Reading a nanobody interface on a DUF2577 domain, one change at a time

The target is a DUF2577 domain-containing protein from Paenibacillaceae, and the binder is a nanobody of 116 residues.

Target sequence: MALLIEGGPVSQFKALVREIGHNKDVDIEFATILAPLPDIRIKIDNMPIELDADDVTVCEHLRDHKREVTINGGEVVEMTVMSPIKAGDRVAVAMYADNQGYLVIDRI

Starting nanobody sequence: EVQLQASGGGLVQAGGSLRLSCAASRSLDNPFRMGWYRQAPGKQRELVASIFSVGITKYPDSVKGRFAISRDNAENTVYLQMNSLKPEDTAVYYCNTKLITGERFWGQGTQVTVSS

A model of the two together, with the target as the first chain:
């Protein structure tokens, strides 16, 4: 029991990020969506500046995009997937390049 | 007060190139991001290139591989090299700076017209 707790998932994730990014600052931070796409605004916890659509990159799966799908094993059809992002959503954000790069990874 | 001056626009045939420049009237304190935007008649202004203070650049898919943003060592001038221009690139181009305080400054626009 105690051995798993000494390296819990969050602690192990932090160690991995530090190991692979020791020559580059990469942090995972949490943020709140203040306004959805396309004029997205986010507020990263404890960061004084709000980030706008021009400051961030949003992962493809969180944006409007198209997928080929089948329904109940039928013919392949094209589905337009709408962005699920809403104001108030919590998201994980990767901060890199001396806190000048911001990638919205996923909702949490 | 900081003034941004964009220049270098003009008329060019499709496939051609243009280089825009944006000069600040004085050194900017604590820039966060500098960028180029464009606005065609009846459309919303859109970002076409950005450069962050550490040199990270970003481009939308519509111009990726054709446009390149850069800046000089004094950080007072930002350039936009536009290659392989298409009629769809016709717009007024603006430059913009965002400071770490969140304050934004806009330049006057320069017209780019790409004929087929």
């Amino acid at each position: 029991m105690a051995l798993l707790i000494e390296g819990g998932p969050v602690s192990q994730f932090k160690a991995l990020v530090r190991e692979i990014g020791h020559n580059k600052d990469v942090d995972i931070e949490f943020a709140t969506i203040l306004a959805p796409l396309p004029d997205i605004r986010i507020k990263i916890d404890n960061m004084p500046i709000e980030l706008d659509a021009d400051d961030v990159t949003v992962c493809e799966h969180l944006r409007d995009h198209k997928r080929e799908v089948t329904i109940n094993g039928g013919e392949v059809v094209e589905m337009t997937v709408m962005s699920p992002i809403k104001a108030g959503d919590r998201v994980a954000v990767a901060m890199y390049a001396d806190n000048q790069g911001y990638l919205v990874i996923d909702r949490i | 007060e900081v003034q941004l001056q964009a220049s270098g626009g003009g008329l060019v045939q499709a496939g051609g190139s243009l280089r825009l420049s944006c000069a600040a009237s004085r050194s900017l304190d604590n820039p966060f991001r500098m960028g180029w935007y464009r606005q065609a008649p009846g459309k919303q202004r859109e970002l076409v290139a950005s450069i962050f203070s550490v040199g990270i650049t970003k481009y939308p898919d519509s111009v990726k591989g054709r446009f390149a943003i850069s800046r000089d060592n004094a950080e007072n001038t930002v350039y936009l090299q536009m290659n392989s221009l298409k009629p769809e690139d016709t717009a007024v181009y603006y430059c913009n700076t965002k400071l770490i305080t969140g304050e934004r400054f806009w330049g006057q626009g320069t017209q780019v017209t790409v004929s087929s």

The nanobody sits on a surface built from two stretches of the target. One runs from Met47 to Thr57, through a loop and a short helical segment, and includes Glu50, Asp52, Asp54 and Asp55 alongside the hydrophobic Ile49 and Leu51. The other, Tyr96 to Tyr102, is a strand, a turn and a second strand, with Ala97 and Gln100 among its exposed residues. All three binding loops of the nanobody (CDR1, CDR2 and CDR3) face this surface, with some help from the framework. The structures and the effects on binding described here all come from computer prediction; nothing was measured, so they are best read as reasonable guesses. Each design was made from the best design so far and compared with it.

The first design carried Phe32→Ser, in CDR1. Predicted binding was reduced, and the change was dropped. In the starting model, Phe32 packed against the target's Leu51, Asp55, Gln100 and Tyr102. The placement of Ser32 could not be predicted reliably, but a small polar side chain cannot replace the broad hydrophobic surface of Phe, which probably explains the loss.

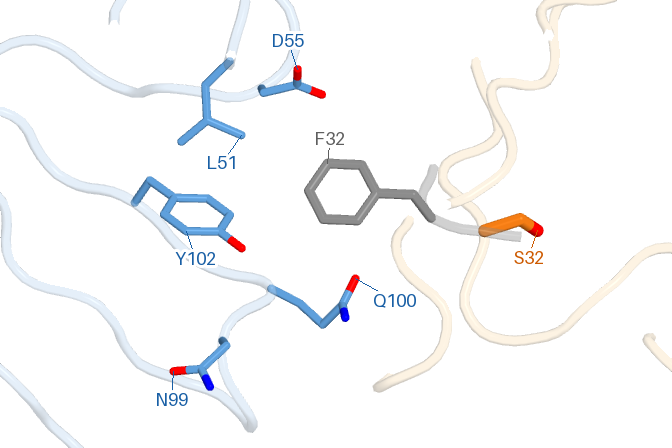
Phe32→Ser laid onto the earlier design's pose, with the old side chain in gray, the new one in orange and the target's Leu51, Asp55, Asn99, Gln100 and Tyr102 in blue. Dashes in these pictures mark polar contacts in a single prediction; only those that persist from model to model count as bonds in the text.

Next came Lys98→Met, in CDR3. The predicted effect was negative, so Lys98 stayed. This lysine packed on the target's Ile49, hydrogen-bonded to the backbone of Glu50 and formed salt bridges with Asp52 and Asp55. The new contacts are uncertain, but Met carries no charge, so the salt bridges could not survive; that is the likely cost.

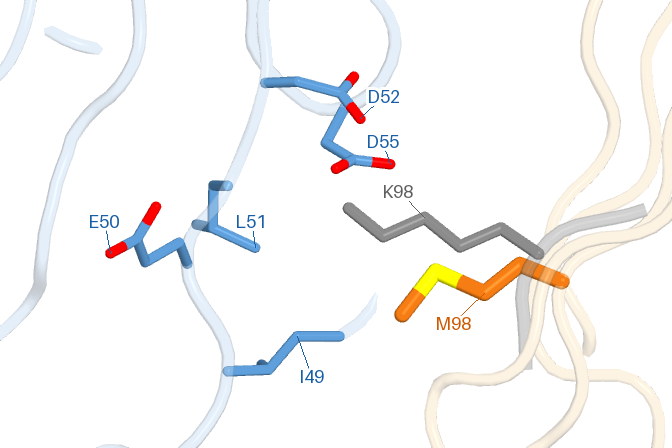
Lys98→Met laid onto the earlier design's pose, near the target's Ile49, Glu50, Leu51, Asp52 and Asp55.

Phe52→Thr, in CDR2, left predicted binding about unchanged, and it was not carried forward. Phe52 had packed on the target's Asp55 and Gln100. No dependable position was predicted for Thr52, so the contacts cannot say what made up for the lost aromatic ring. The result suggests only that Phe was not essential here.

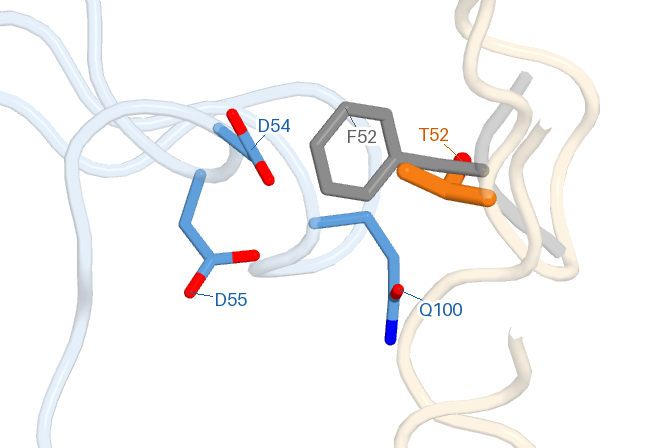
Phe52→Thr, with the target's Asp54, Asp55 and Gln100.

In the following design the change was Arg33→Tyr, in CDR1. Predicted binding was reduced, and arginine was kept. Arg33 formed salt bridges with the target's Asp52 and Asp55 and packed on Asp54. Tyr33 had no well-defined pose, but tyrosine is normally uncharged and cannot pair with acids as arginine does, which may account for the drop.

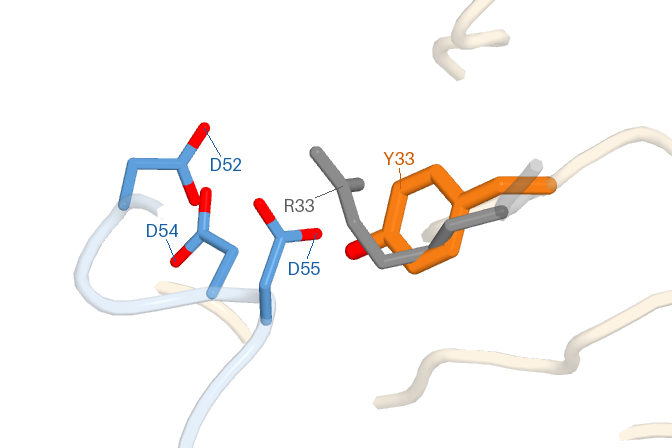
Arg33→Tyr laid onto the earlier design's pose, beside the target's Asp52, Asp54 and Asp55.

Ile100→Leu, in CDR3, made no clear difference to predicted binding and was set aside. Ile100 had only a slight contact with the target's Ile49. The pose of Leu100 was uncertain, but exchanging one hydrophobic side chain for another of the same size, at the margin of the interface, would be expected to matter little.

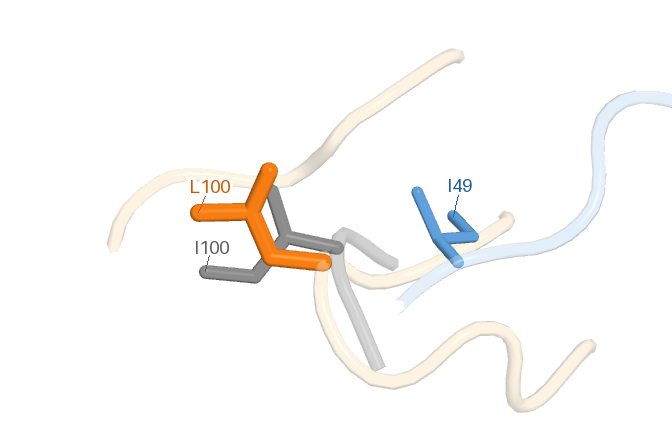
Ile100→Leu, with the target's Ile49.

Lys98 was then changed again, this time as Lys98→His. Predicted binding was reduced, and the best design so far stood. The lysine's salt bridges to the target's Asp52 and Asp55 were again at stake, along with its hydrogen bond to the backbone of Glu50. The model did not settle where His98 would go. Histidine is largely neutral at ordinary pH, so it probably serves these acids less well than lysine.

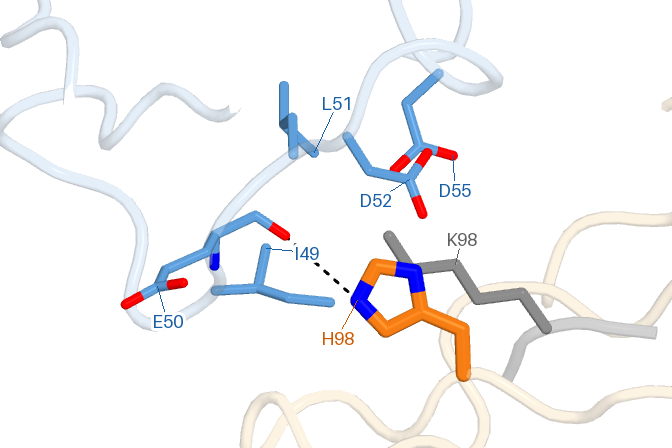
Lys98→His, with the target's Ile49, Glu50, Leu51, Asp52 and Asp55.

Phe32→Leu tested a hydrophobic replacement in CDR1. The predicted effect was negative, and Phe32 remained. Leucine keeps the greasy character but not the flat aromatic ring that had packed on the target's Leu51, Asp55, Gln100 and Tyr102. Its own contacts were not predicted with confidence, so the loss of the ring is a plausible reason rather than an observed one.

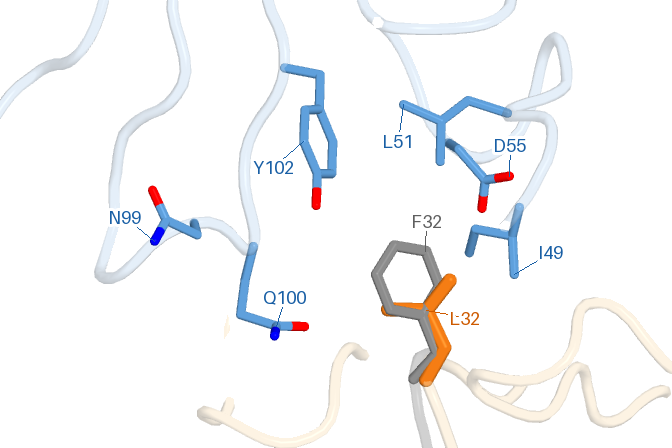
Phe32→Leu, with the target's Ile49, Leu51, Asp55, Asn99, Gln100 and Tyr102.

Gly102→Lys put a long, charged side chain into CDR3. Predicted binding was reduced, and the glycine was retained. Gly102 had only grazed the target's Ile49, and no reliable pose emerged for Lys102. The contacts therefore do not explain the result, although a bulky side chain may fit poorly where there had been none.

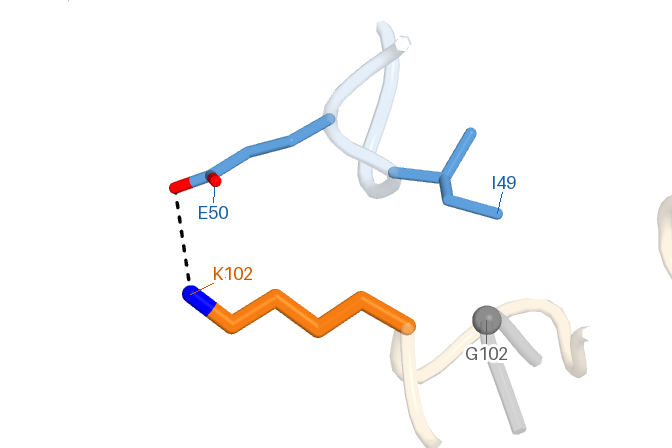
Gly102→Lys, with the target's Ile49 and Glu50.

In CDR2, Ser53→Asn left predicted binding about the same, so the serine stayed. Ser53 had hydrogen-bonded to the target's Gln100, whereas Asn53 made only a passing contact with it. Losing that hydrogen bond without a visible penalty suggests that it contributed little.

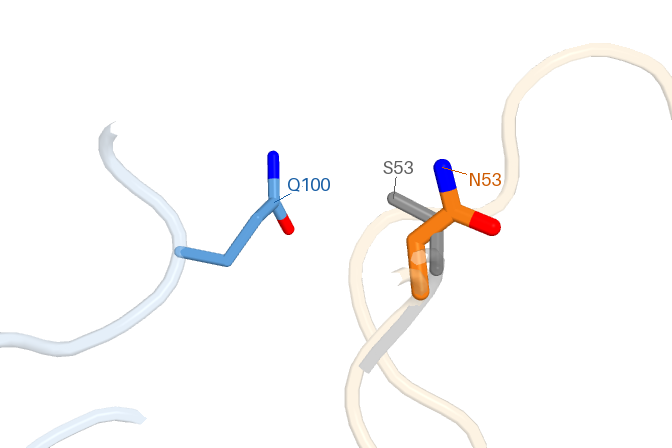
Ser53→Asn, with the target's Gln100.

Position 52 came up again with Phe52→Arg. Predicted binding was improved, and this became the best design so far. Phe52 had packed on the target's Asp55 and Gln100; the side chain of Arg52 packed on Gln100 and hydrogen-bonded to its backbone. Elsewhere, the backbone of Val54 gained a hydrogen bond to Gln100 and the side chain of Lys58 gained one to the backbone of Ala53, while Arg104 lost its salt bridge with Asp52. The new polar contacts probably outweighed that loss.

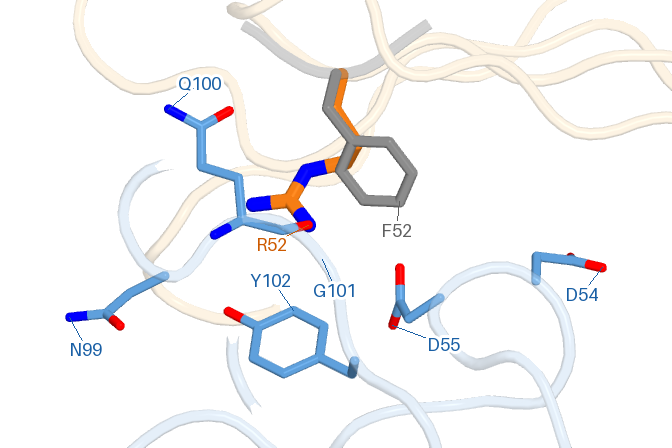
Phe52→Arg, with the target's Asp54, Asp55, Asn99, Gln100, Gly101 and Tyr102.

With Arg52 in place, the next change was Ser50→Glu, in CDR2. Predicted binding was strongly reduced, and Ser50 was kept. This serine lay at the edge of the target's Asp54. The pose of Glu50 in the binder was not resolved, but a negative charge brought close to an acidic patch would be expected to meet repulsion.

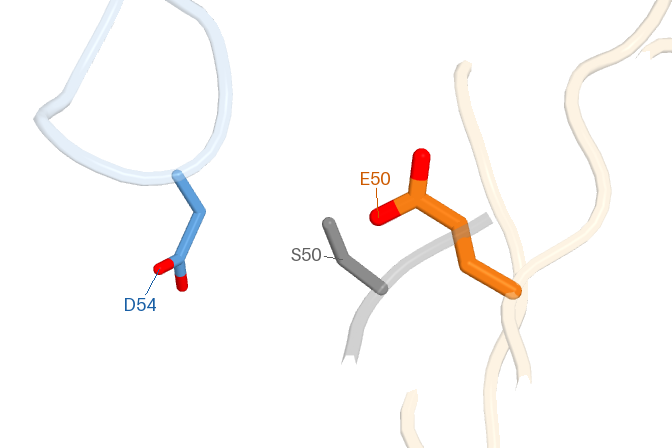
Ser50→Glu in the binder, with the target's Asp54.

Ile56→Leu, also in CDR2, improved predicted binding and was carried forward. Ile56 had packed on the target's Ala97 and Gln100; Leu56 packed on Tyr96 and Ala97. The salt bridge between Arg104 and Asp52 also returned. Both side chains are hydrophobic and equal in size, so the gain may come from leucine's different shape, but the contacts do not prove it.

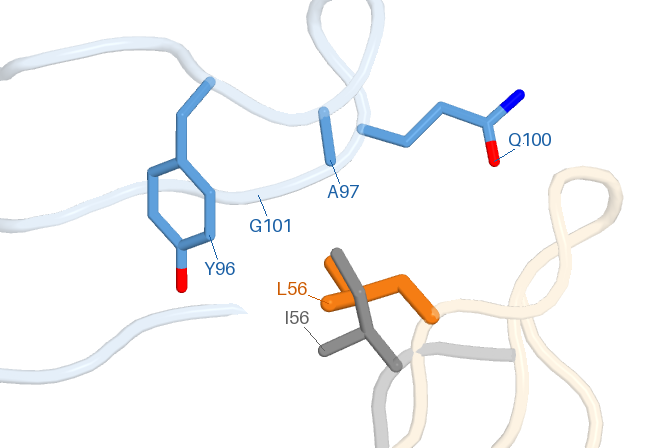
Ile56→Leu, with the target's Tyr96, Ala97, Gln100 and Gly101.

Two CDR2 changes then came together, Val54→Leu/Lys58→Arg. Predicted binding was improved, and both were carried forward. Leu54 kept the packing and the backbone hydrogen bond to the target's Gln100 but gave up contact with Asp98. The side chain of Arg58 hydrogen-bonded to the backbone of Asp54 and Val56, as Lys58 had, and to Thr57, but no longer to the backbone of Ala53. Around them, Arg52 gained a hydrogen bond to Tyr102, and the backbones of Gly55 and Leu56 gained hydrogen bonds to Gln100, while Ser53 lost its own. The two changes were never separated, so the gain belongs to the pair.

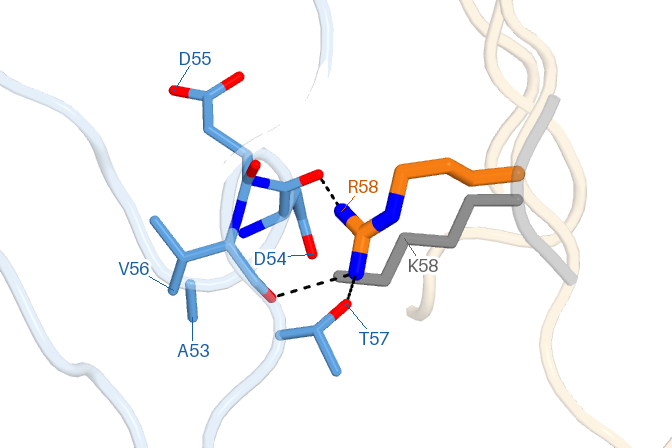
Lys58→Arg, with the target's Ala53, Asp54, Asp55, Val56 and Thr57.

Leu99→Ala, in CDR3, left predicted binding essentially unchanged and was not adopted. Both side chains only brushed the target's Ile49, so trimming one to the other removed little. Arg104 gained a salt bridge with Asp54, without a visible benefit.

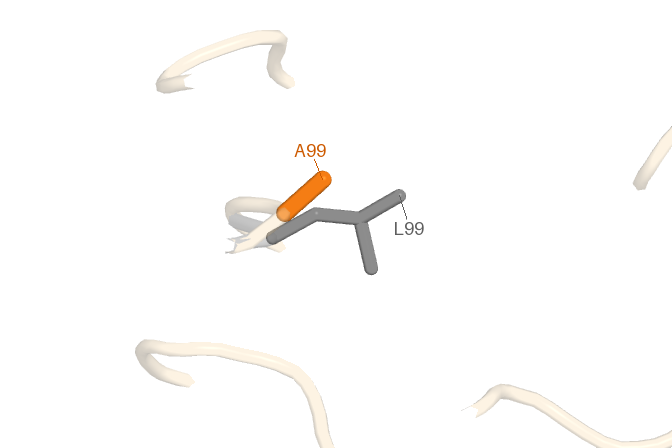
Leu99→Ala, where no target residue lies close enough to be drawn.

Leu56→Phe brought an aromatic ring into CDR2. Predicted binding was about the same, and leucine stayed. Phe56 reached more of the target, packing on Tyr96, Ala97, Gln100 and Gly101, but the backbone hydrogen bond from position 56 to Gln100 was no longer seen. The wider packing and the lost hydrogen bond may have offset each other.

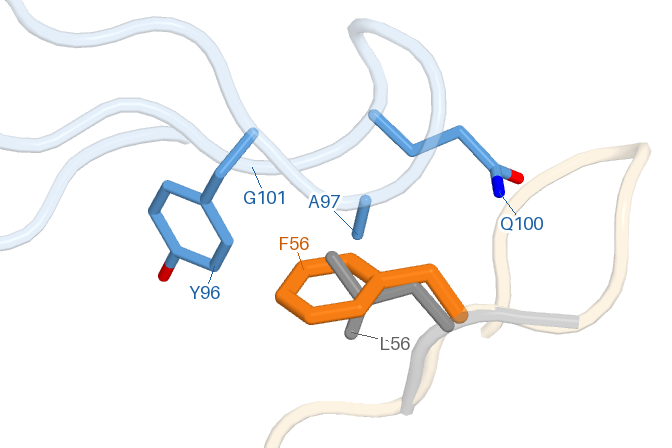
Leu56→Phe, with the target's Tyr96, Ala97, Gln100 and Gly101.

The next design joined Phe32→Met/Ser53→Tyr. Predicted binding was strongly reduced, and neither change was kept. In the best design so far, Phe32 packed on the target's Met47, Ile49, Leu51 and Tyr102; Met32 kept only Ile49. Tyr53 touched Gln100 as lightly as Ser53 had. Arg52 exchanged its hydrogen bond to Tyr102 for a salt bridge and a backbone hydrogen bond with Asp55. The lost packing at position 32 is the likelier cause, but the pair was not tested apart.

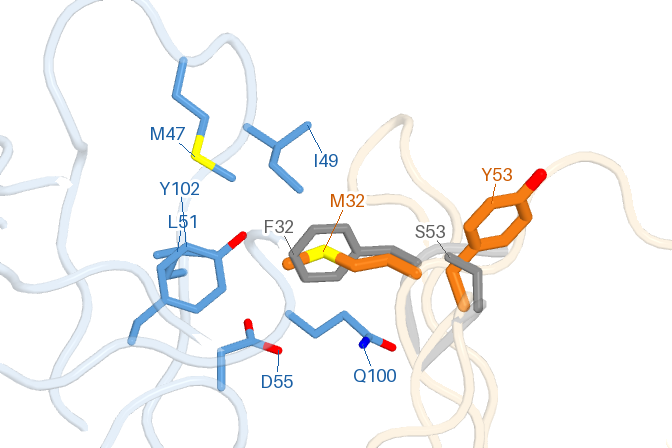
Phe32→Met/Ser53→Tyr, with the target's Met47, Ile49, Leu51, Asp55, Gln100 and Tyr102.

Leu56→Met left predicted binding unchanged, and leucine was retained. Met56 packed on the target's Ala97 and Gln100, as Leu56 had, added Gly101, and kept the backbone hydrogen bond to Gln100. With one flexible hydrophobic side chain standing in for another, a similar result is reasonable.

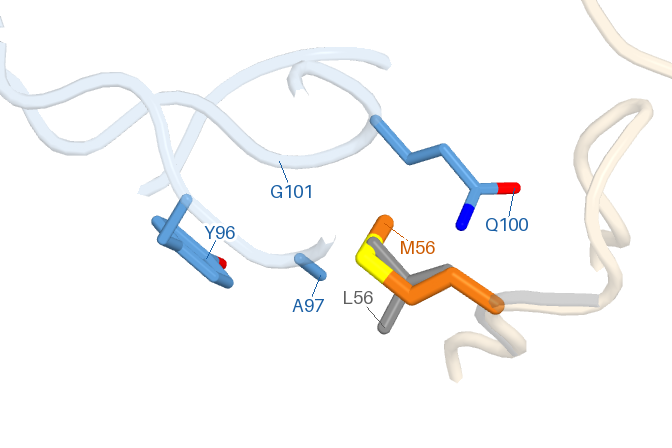
Leu56→Met, with the target's Tyr96, Ala97, Gln100 and Gly101.

Phe32→Leu was now tried in the improved background. Predicted binding was strongly reduced, and phenylalanine stayed. Leu32 packed only on the target's Ile49, losing Met47, Leu51 and Tyr102. Arg52 again turned from Tyr102 to Asp55, and the backbone hydrogen bonds from Gly55 and Leu56 to Gln100 disappeared. The smaller, non-aromatic side chain probably left too little packing, and the new salt bridge did not make up for it.

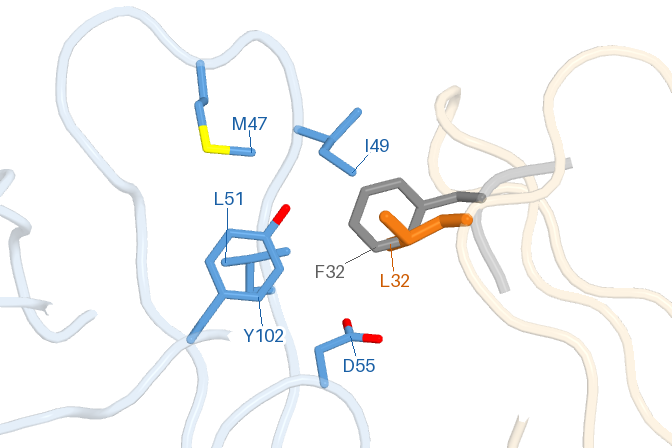
Phe32→Leu in the improved background, with the target's Met47, Ile49, Leu51, Asp55 and Tyr102.

Arg33→Leu returned to the other key CDR1 position. Predicted binding was reduced, and arginine was kept. Leu33 packed on the target's Asp54 but could not form the salt bridges that Arg33 had made with Asp52 and Asp55. Arg52 picked up a salt bridge with Asp55, yet this did not restore what was lost, probably because one positive charge was now missing from the acidic patch.

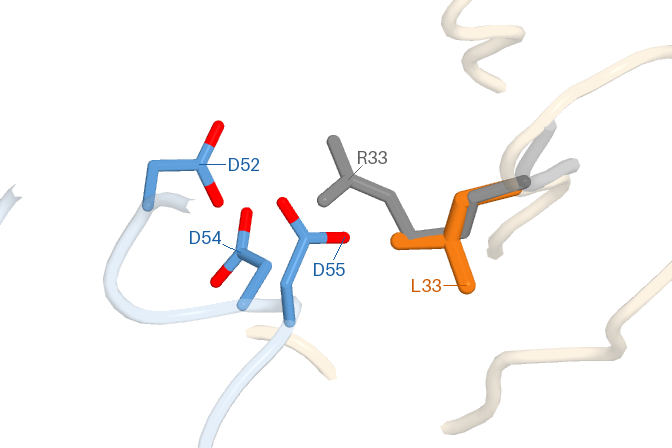
Arg33→Leu, with the target's Asp52, Asp54 and Asp55.

The best design overall therefore carries Phe52→Arg, Val54→Leu, Ile56→Leu and Lys58→Arg. Its predicted binding is far better than that of the starting nanobody, though the model is only moderately confident in the interface.

Best nanobody sequence: EVQLQASGGGLVQAGGSLRLSCAASRSLDNPFRMGWYRQAPGKQRELVASIRSLGLTRYPDSVKGRFAISRDNAENTVYLQMNSLKPEDTAVYYCNTKLITGERFWGQGTQVTVSS

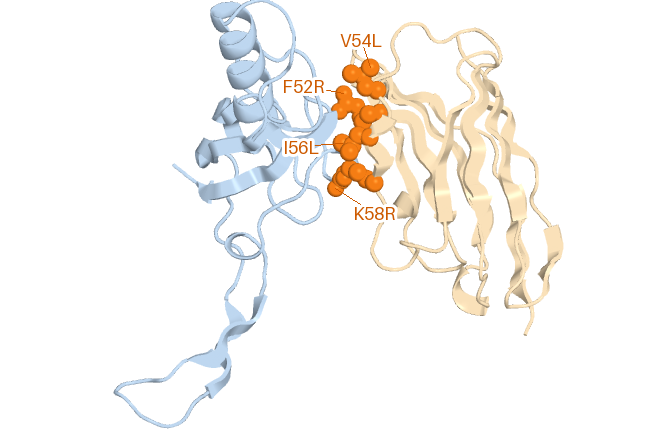
The whole complex, with the target in pale blue, the binder in pale orange and the side chains that differ from the start as orange spheres.

What does this target want from a binder? The predictions favor positive charge facing the acidic patch. Arg33 and Lys98 both pair with Asp52 and Asp55, and every replacement tried at either position was predicted to bind less well. Negative charge near Asp54 is best avoided, as Ser50→Glu suggests.

Position 32 favors phenylalanine, which packs among Met47, Ile49, Leu51 and Tyr102. Serine and leucine were both predicted to be worse, and methionine failed in company with Tyr53, so its own effect is less certain.

Around Gln100, the predictions favor arginine at position 52, where phenylalanine and threonine did about equally well but less well than arginine. Position 56 wants a hydrophobic side chain: leucine, methionine and phenylalanine were about equal, and leucine was preferred to isoleucine. Leu54 and Arg58 are favored as a pair, with their separate shares unknown.

At the edge, positions 99 and 100 tolerated the hydrophobic changes tried, and Ser53 tolerated asparagine. Gly102 did not tolerate lysine, a reminder that adding positive charge is not enough by itself: where the side chain sits matters too.